Designing a minibinder against a periplasmic protein

The target is a periplasmic protein from Enterobacterales.

Target sequence: MWHTLLNWPWGTVWSAVSALGSIVTVTLGFWAMNVWRRQEALKAKMALKMAVADYSNALSQLPLSLSRNVRIEKRAELRELNHKLNAVNNAFLICEHMLEKYPRVNSGCRSLSVAHKEYIRMRDNSIQAKYICHNILSEQFVFK

Starting binder sequence: SLEELIEKLMEMTGEPEDDAREIARHIIADVAMAKDEEDARDVVVLFFQANGVFEYSDEEVDEGIRLALEGHPELEARRAAAGHN

A model of the two together, with the target as the first chain:
């Protein structure tokens, strides 16, 4: 009876427990890294969508077309619009590779800067910029 | 001068000469309508930011204002020389 306890492979049992613990730890580490990476991608895409929404809202509060007098009168609001476009561009840069599967969002973000310049320069009204914002916001790219 | 403003805008924004010249005309016209220095600064900053320039010094803005003020008589002289508008 007591010889069975002496012959028990306590070293092997403890090694097996340690090996299992190491496997679990490595597996949890990989799982946690993958979850963290998915959360960072979600955050980046959400930040872009929110930045576009903020830009669109600011654009909606401004006149359809600018004149020189209106551009001077509304200069504070137009500077804020510039900041919101910069926020869109910064969020777009962070999303760089995450948007490869969403070419409409990718091209929309690139085109928005051009449409914004045309509005500020009084070459165009705000319709094109609003349309681009609508197209970006209607795409399902954040959770996919 | 007008050409100096155009060169400054090309350097800062990376825009081609034709676009930089248009930006320069807008800056000159709007600065001429500015009530004070703060309004003139807002004009220059508006166009810097609209063209992607968000990192600029107070000196760069002041130079933009100075060049716009210098370019205004030049634009008026060109307008007068072009005739009857």

Nothing here was measured, and every structure and effect on binding comes from computational prediction.

1. Suppose L46F were introduced into the binder's third helix, where leucine rests against the target's R71, L78 and R79 and its backbone hydrogen-bonds to N82. What would happen to binding? It would likely improve greatly. Phenylalanine keeps those contacts and also reaches the target's R75 and I120, probably because a broad ring better fills the space among arginine stems and hydrophobic side chains. This mutant becomes the working design.

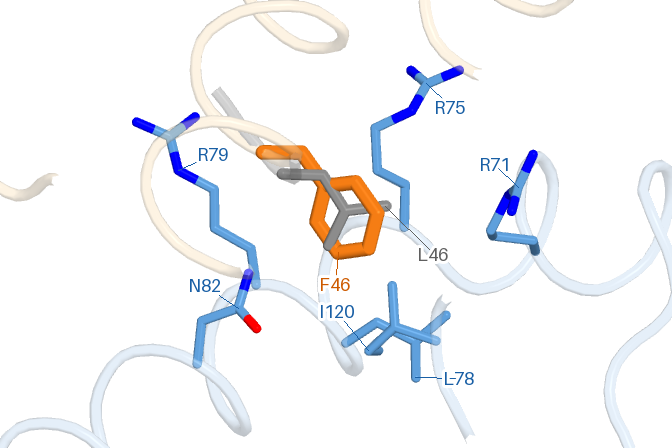
L46F beside the target's R71, R75, L78, R79, N82 and I120, with the old side chain gray, the new one orange and target residues blue. Throughout, dashed lines are the polar contacts of just the one model drawn; the description keeps to bonds found in a majority of the models.

2. Does A50P, replacing a third-helix alanine that sits against the target's I120, make the binder less effective? Yes, far less, by prediction. No reliable bound arrangement emerges. Proline lacks the backbone NH that a helix needs, so it may distort this stretch of the interface. A50 stays.

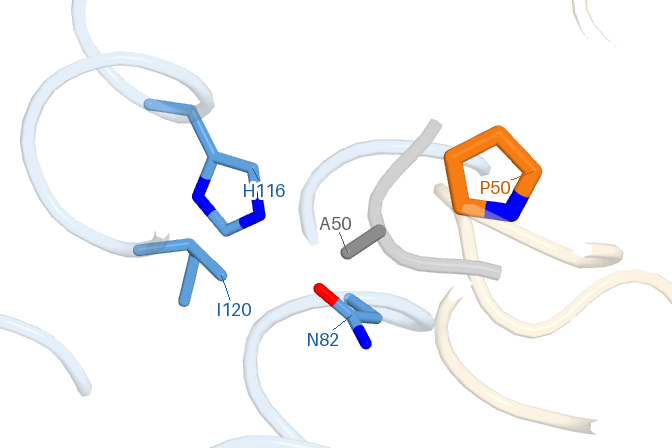
A50P overlaid on the earlier design's pose, near the target's N82, H116 and I120.

3. Q49, in the binder's third helix, hydrogen-bonds to the target's R79 and touches N82. Is Q49A better, worse or the same as the working design? Worse, as modelled. Alanine still touches N82 but cannot bond to R79, which suggests that this position needs a polar group with some reach. The replacement is dropped.

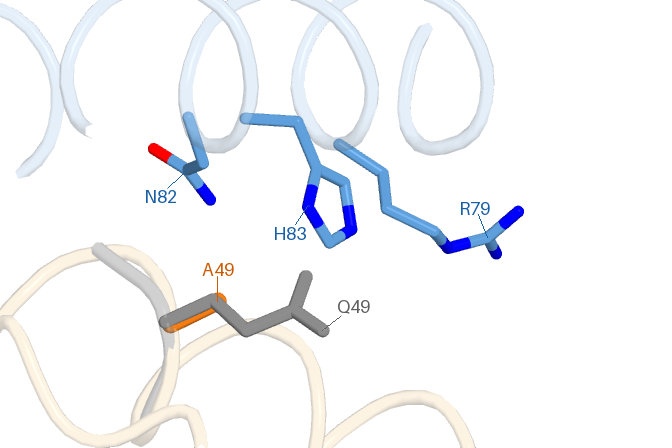
Q49A with the target's R79, N82 and H83.

4. In the binder's second helix, E22 lies against the target's R121 and forms a salt bridge with R123, H26 touches and hydrogen-bonds to R71 and R121, and A29 grazes R68. What would E22D+H26N+A29G do to binding? It would likely improve. D22 keeps the R123 bridge and N26 the R71 contacts, both let go of R121, and G29 still grazes R68. These contacts do not explain the gain, and no single replacement can be credited. All three enter the working design.

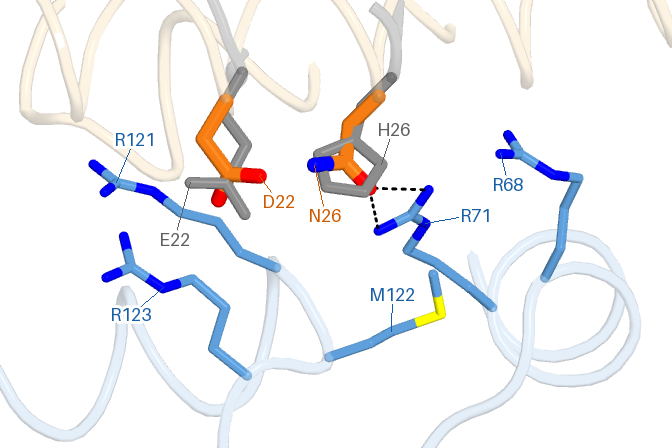
H26N and E22D with the target's R68, R71, R121, M122 and R123.

5. Does F47K, replacing a third-helix ring that leans on the target's R71, weaken the binder? Yes, it is predicted to bind far less well, and no convincing complex forms. Lysine removes a nonpolar surface and would bring positive charge close to an arginine, either of which could be responsible. F47 is retained.

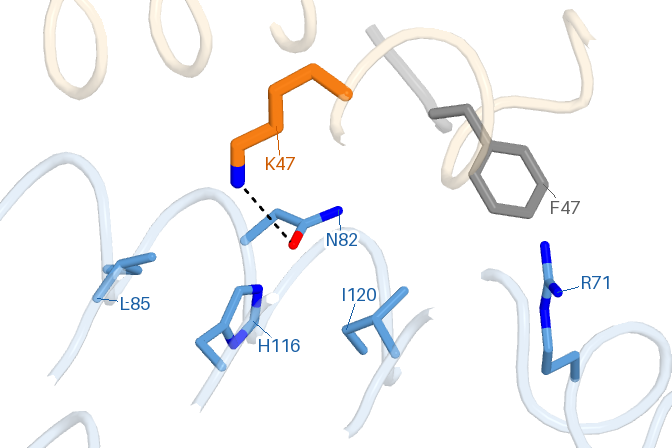
F47K with the target's R71, N82, L85, H116 and I120.

6. The binder's G29, in the second helix, only brushes the target's R68. Is G29E better, worse or the same? About the same, in the prediction. Glutamate forms a salt bridge with R68, but that arginine already pairs with the binder's D30, so another partner may add little. The working design keeps G29.

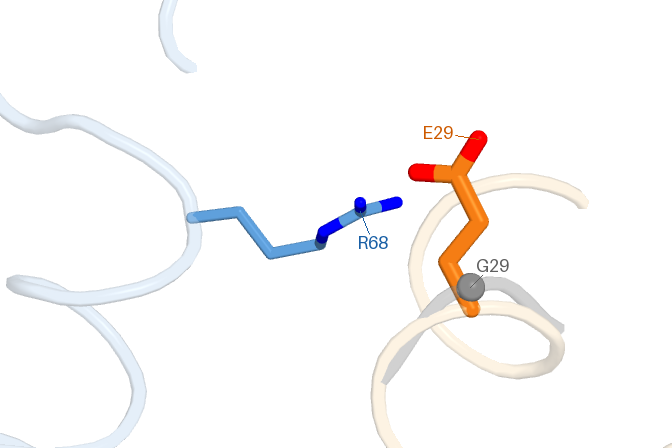
G29E with the target's R68.

7. Suppose F47Y added a hydroxyl to the binder ring that lies against the target's R71. What would happen to binding? It would probably weaken. Tyrosine keeps the contact and adds a hydrogen bond to R71, while the binder's N26 stops packing against that arginine. Polar groups may be poorly accommodated here, as the lysine result also suggests. The mutant is set aside.

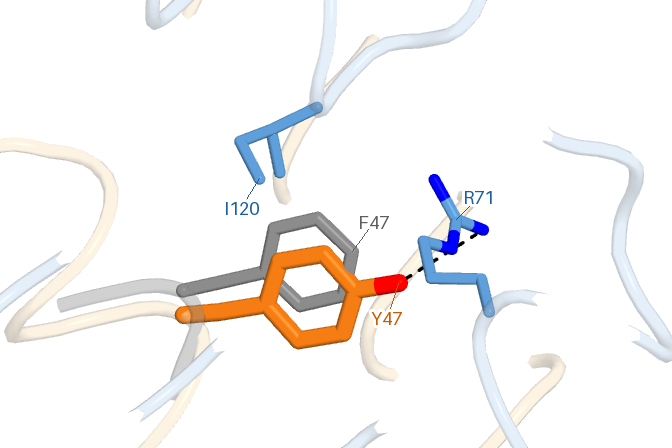
F47Y with the target's R71 and I120.

8. Does E15I, replacing a binder loop glutamate paired with the target's K117, make binding less effective? Yes, binding is expected to weaken. Isoleucine hardly reaches K117, and the binder also loses D19's bridge to the target's R123 and N51's hydrogen bond to R121, though D22 gains a bridge to R121. The acid probably helps anchor this positively charged region, and E15 stays.

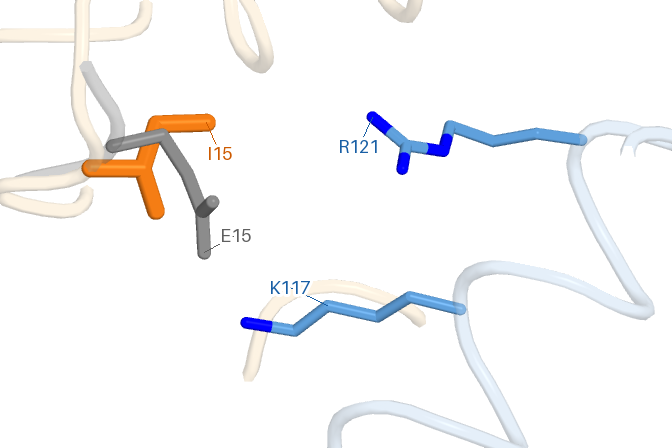
E15I with the target's K117 and R121.

9. The binder's F46 nestles among the target's R71, R75, L78, R79 and I120, with its backbone bonded to N82. Is F46R better, worse or the same? Far worse, as computed, with no dependable docking arrangement. Arginine is large too, but it would put positive charge among arginines and suit the hydrophobic residues poorly. F46 remains.

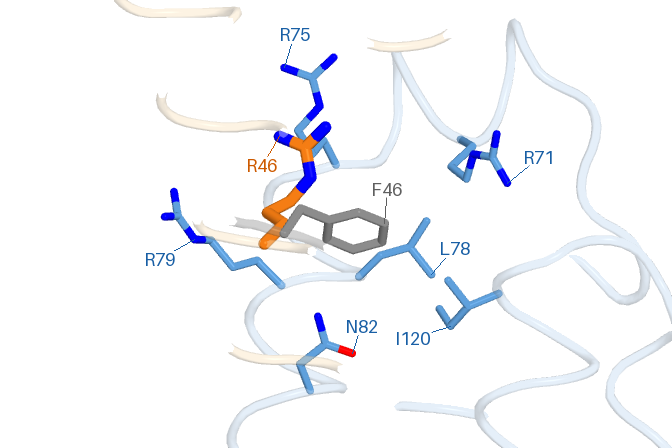
F46R overlaid on the earlier design's pose, among the target's R71, R75, L78, R79, N82 and I120.

10. Suppose F54Y were made in the binder loop where phenylalanine covers the target's N82, H83 and N86. How would binding respond? Probably with little change. Tyrosine hydrogen-bonds to H83 and the backbone of N82 and still touches N86. Trading packing for hydrogen bonds seems to come out even on this polar patch, so F54 is kept.

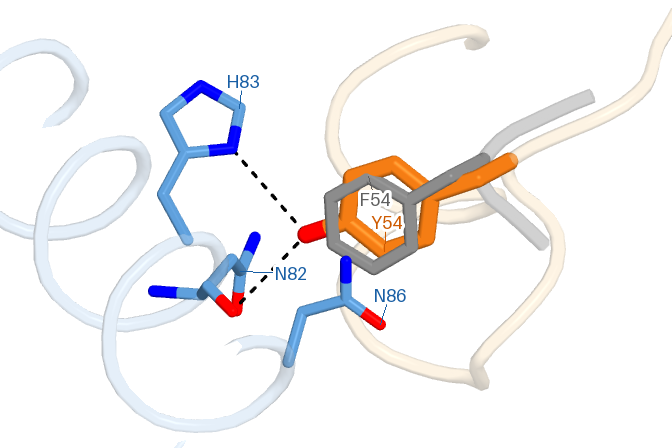
F54Y with the target's N82, H83 and N86.

11. In the binder's third helix, V45 skims the target's R79 and N51 hydrogen-bonds to R121, while the loop's F54 covers N82, H83 and N86. Does V45D+N51D+F54Y make the binder less effective? No, it is predicted to be about equally effective. D45 still only skims R79, D51 forms a salt bridge with R121, and Y54 hydrogen-bonds to N82 and H83. The acids could be individually neutral or could offset each other. None of these replacements is adopted.

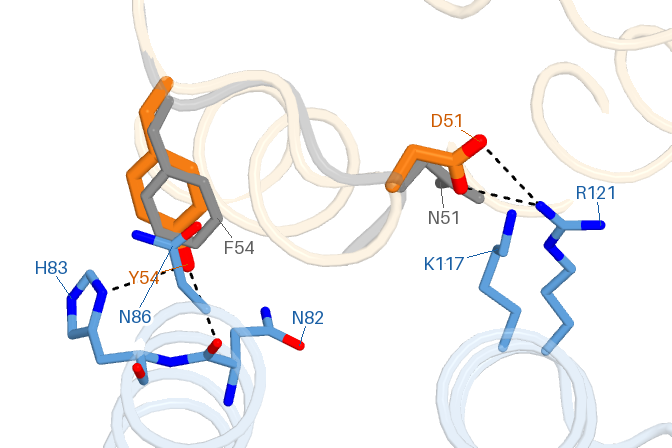
F54Y and N51D with the target's N82, H83, N86, K117 and R121.

12. D19, in the binder's second helix, forms salt bridges with the target's R121 and R123. Is D19W better, worse or the same? Worse, by prediction. Tryptophan spreads over the target's V114, K117 and R121, but the bridges from this position vanish, and the binder's I23 and N51 lose hold of R121. Although D22 and N26 pick up that arginine, bulk seems a poor substitute for charge here. D19 stays.

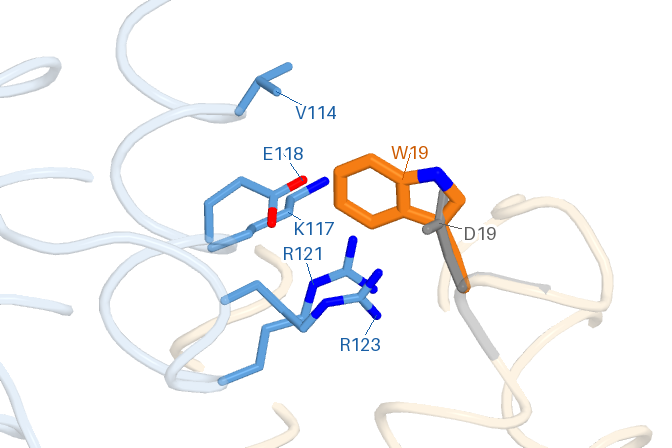
D19W with the target's V114, K117, E118, R121 and R123.

13. Suppose V45I lengthened the binder side chain that just skims the target's R79. What would happen to binding? Probably very little. Isoleucine does settle against R79, but this position appears peripheral, in keeping with the tolerance of aspartate in mutant 11. The working design is unchanged.

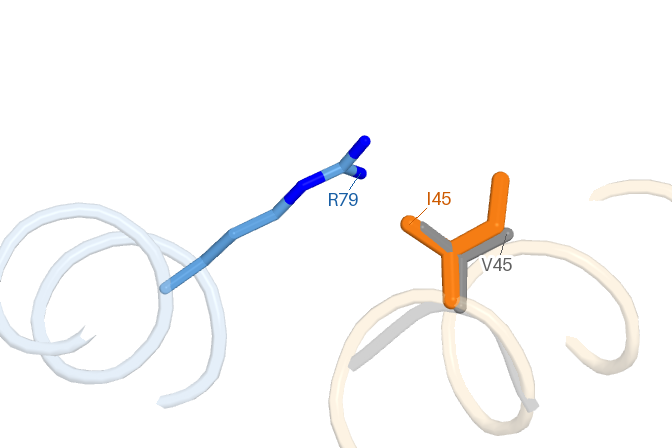
V45I with the target's R79.

14. Does F47Q, replacing the binder ring beside the target's R71 with an amide, reduce binding? Yes, the predicted loss is large. Glutamine scarcely meets R71. Since it is uncharged, repulsion cannot be the whole story at this position, and the nonpolar ring itself probably matters. The replacement is discarded.

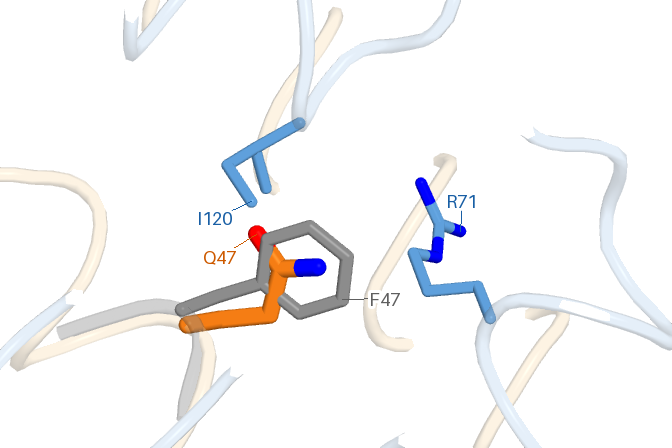
F47Q with the target's R71 and I120.

15. The binder's D19 pairs with the target's R121 and R123, D22 pairs with R123, and F47 leans on R71. Is D19R+D22L+F47H better, worse or the same? Far worse, as modelled. R19 finds a salt bridge with the target's E118 but sits near the like-charged R121. L22 lies against R121 and R123, and H47 still touches R71. Losing both acids and making the ring polar could each contribute, and the mutant is not kept.

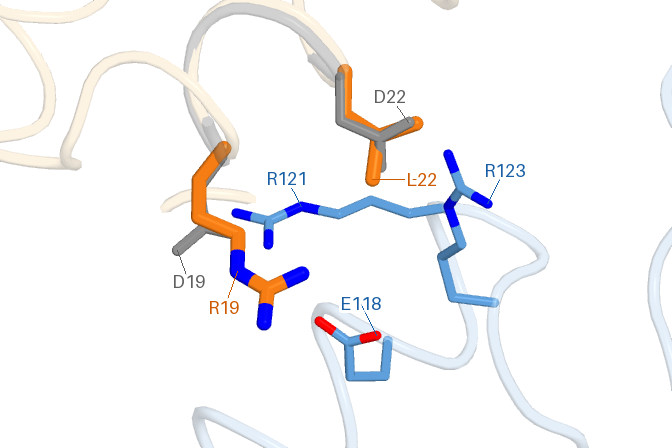
D19R and D22L with the target's E118, R121 and R123.

16. Suppose D22M alone replaced the binder aspartate that bridges to the target's R123. What would happen to binding? It would probably weaken. Methionine rests on the target's R121 and R123 but offers no countercharge. As at position 19, packing apparently fails to repay a lost salt bridge, so D22 remains.

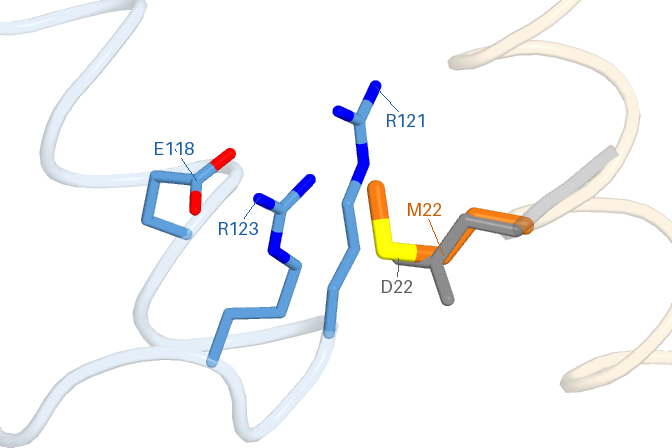
D22M with the target's E118, R121 and R123.

17. Does Q49E, replacing the binder glutamine that hydrogen-bonds to the target's R79 and touches N82, make binding less effective? No, more effective, according to the prediction. Glutamate forms a salt bridge with R79, hydrogen-bonds to H83 and packs against both, while the binder's D42 gives up its own bridge to R79. Glutamine's reach combined with negative charge seems to suit this spot. E49 joins the working design.

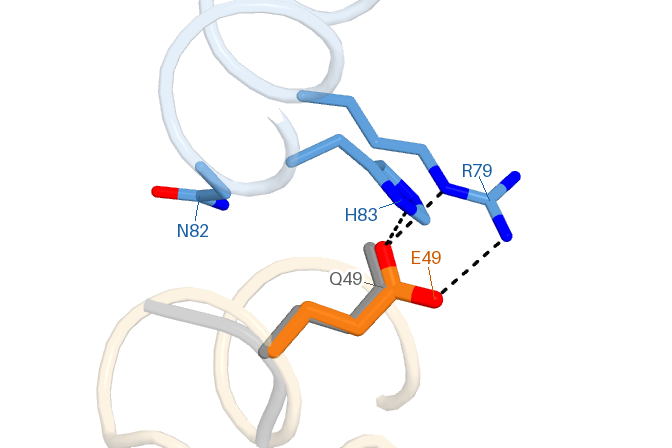
Q49E with the target's R79, N82 and H83.

18. The binder's G29 brushes the target's R68, F46 fills the space among R71, R75, L78, R79 and I120, and F47 leans on R71. Is G29L+F46L+F47Y better, worse or the same? Far worse, as computed. L29 packs against R68 and Y47 hydrogen-bonds to R71, but L46 falls short of R75 and I120. The binder's R25 also comes near the like-charged R68. Mutants 1 and 7 make the replacements at 46 and 47 plausible causes, while the effect of G29L is unknown. None is carried forward.

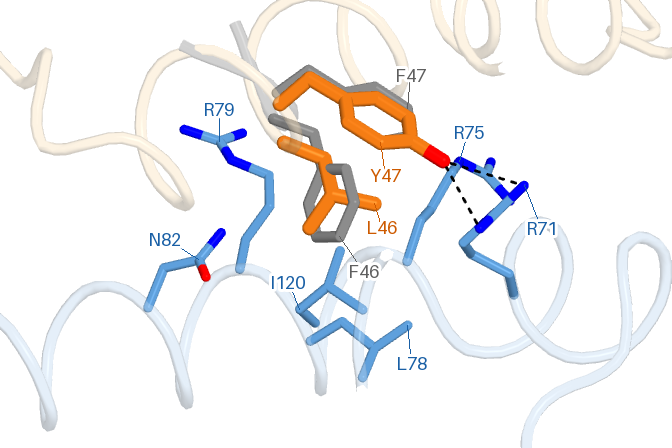
F46L and F47Y with the target's R71, R75, L78, R79, N82 and I120.

19. The binder's E15 pairs with the target's K117, its second-helix D30 pairs with R68 and R71, and its third-helix D42 grazes R75. What would E15Y+D30E+D42F do to binding? It would probably weaken greatly. Y15 offers K117 only a hydrogen bond, and E30 bridges to R71 and R75, leaving R68. F42 lies on R75 and R79, while the binder's F46 loses R75. Reduced negative charge and disturbed packing may both matter, but their shares cannot be separated. The working design stands.

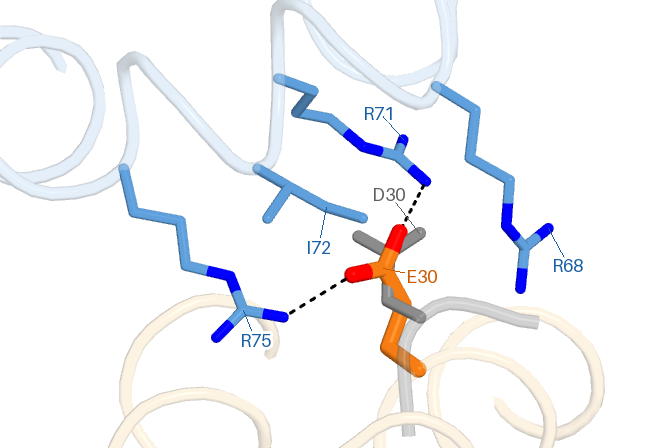
D30E with the target's R68, R71, I72 and R75.

The best design overall is mutant 17, which carries E22D+H26N+A29G+L46F+Q49E. It is predicted to bind far better than the starting binder, with a confidently modelled interface.

Final binder sequence: SLEELIEKLMEMTGEPEDDARDIARNIIGDVAMAKDEEDARDVVVFFFEANGVFEYSDEEVDEGIRLALEGHPELEARRAAAGHN

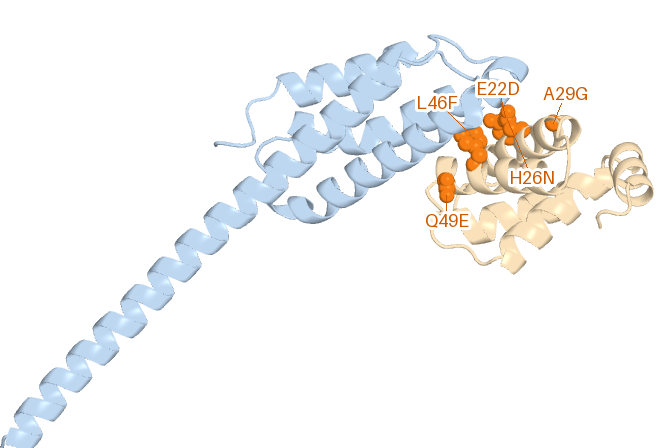
The final complex, with the target pale blue, the binder pale orange and side chains that differ from the start shown as orange spheres.

On this largely helical, arginine-rich surface, the predictions favor nonpolar rings surrounded by well-placed acids. Binder position 46 does best with phenylalanine, spanning the target's R71, R75, L78, R79 and I120. Position 47 prefers phenylalanine to every replacement tried, even tyrosine.

The favored acids are the binder's E15 for the target's K117, D19 for R121 and E49 for R79. Position 22 also does better with aspartate than methionine, although its bridge to R123 is absent from the final model. The binder's D30 and D39 pair with the target's R68, R71 and R75, and I23, N26, M33, N51 and F54 complete the interface, though most of these were never tested alone.

The predictions argue against positive charge at 46 or 47, proline at 50, alanine at 49 and hydrophobic replacements for the acids at 15, 19 and 22. Positions 29, 45 and 54 tolerate some change, but new contacts there bring no clear predicted gain.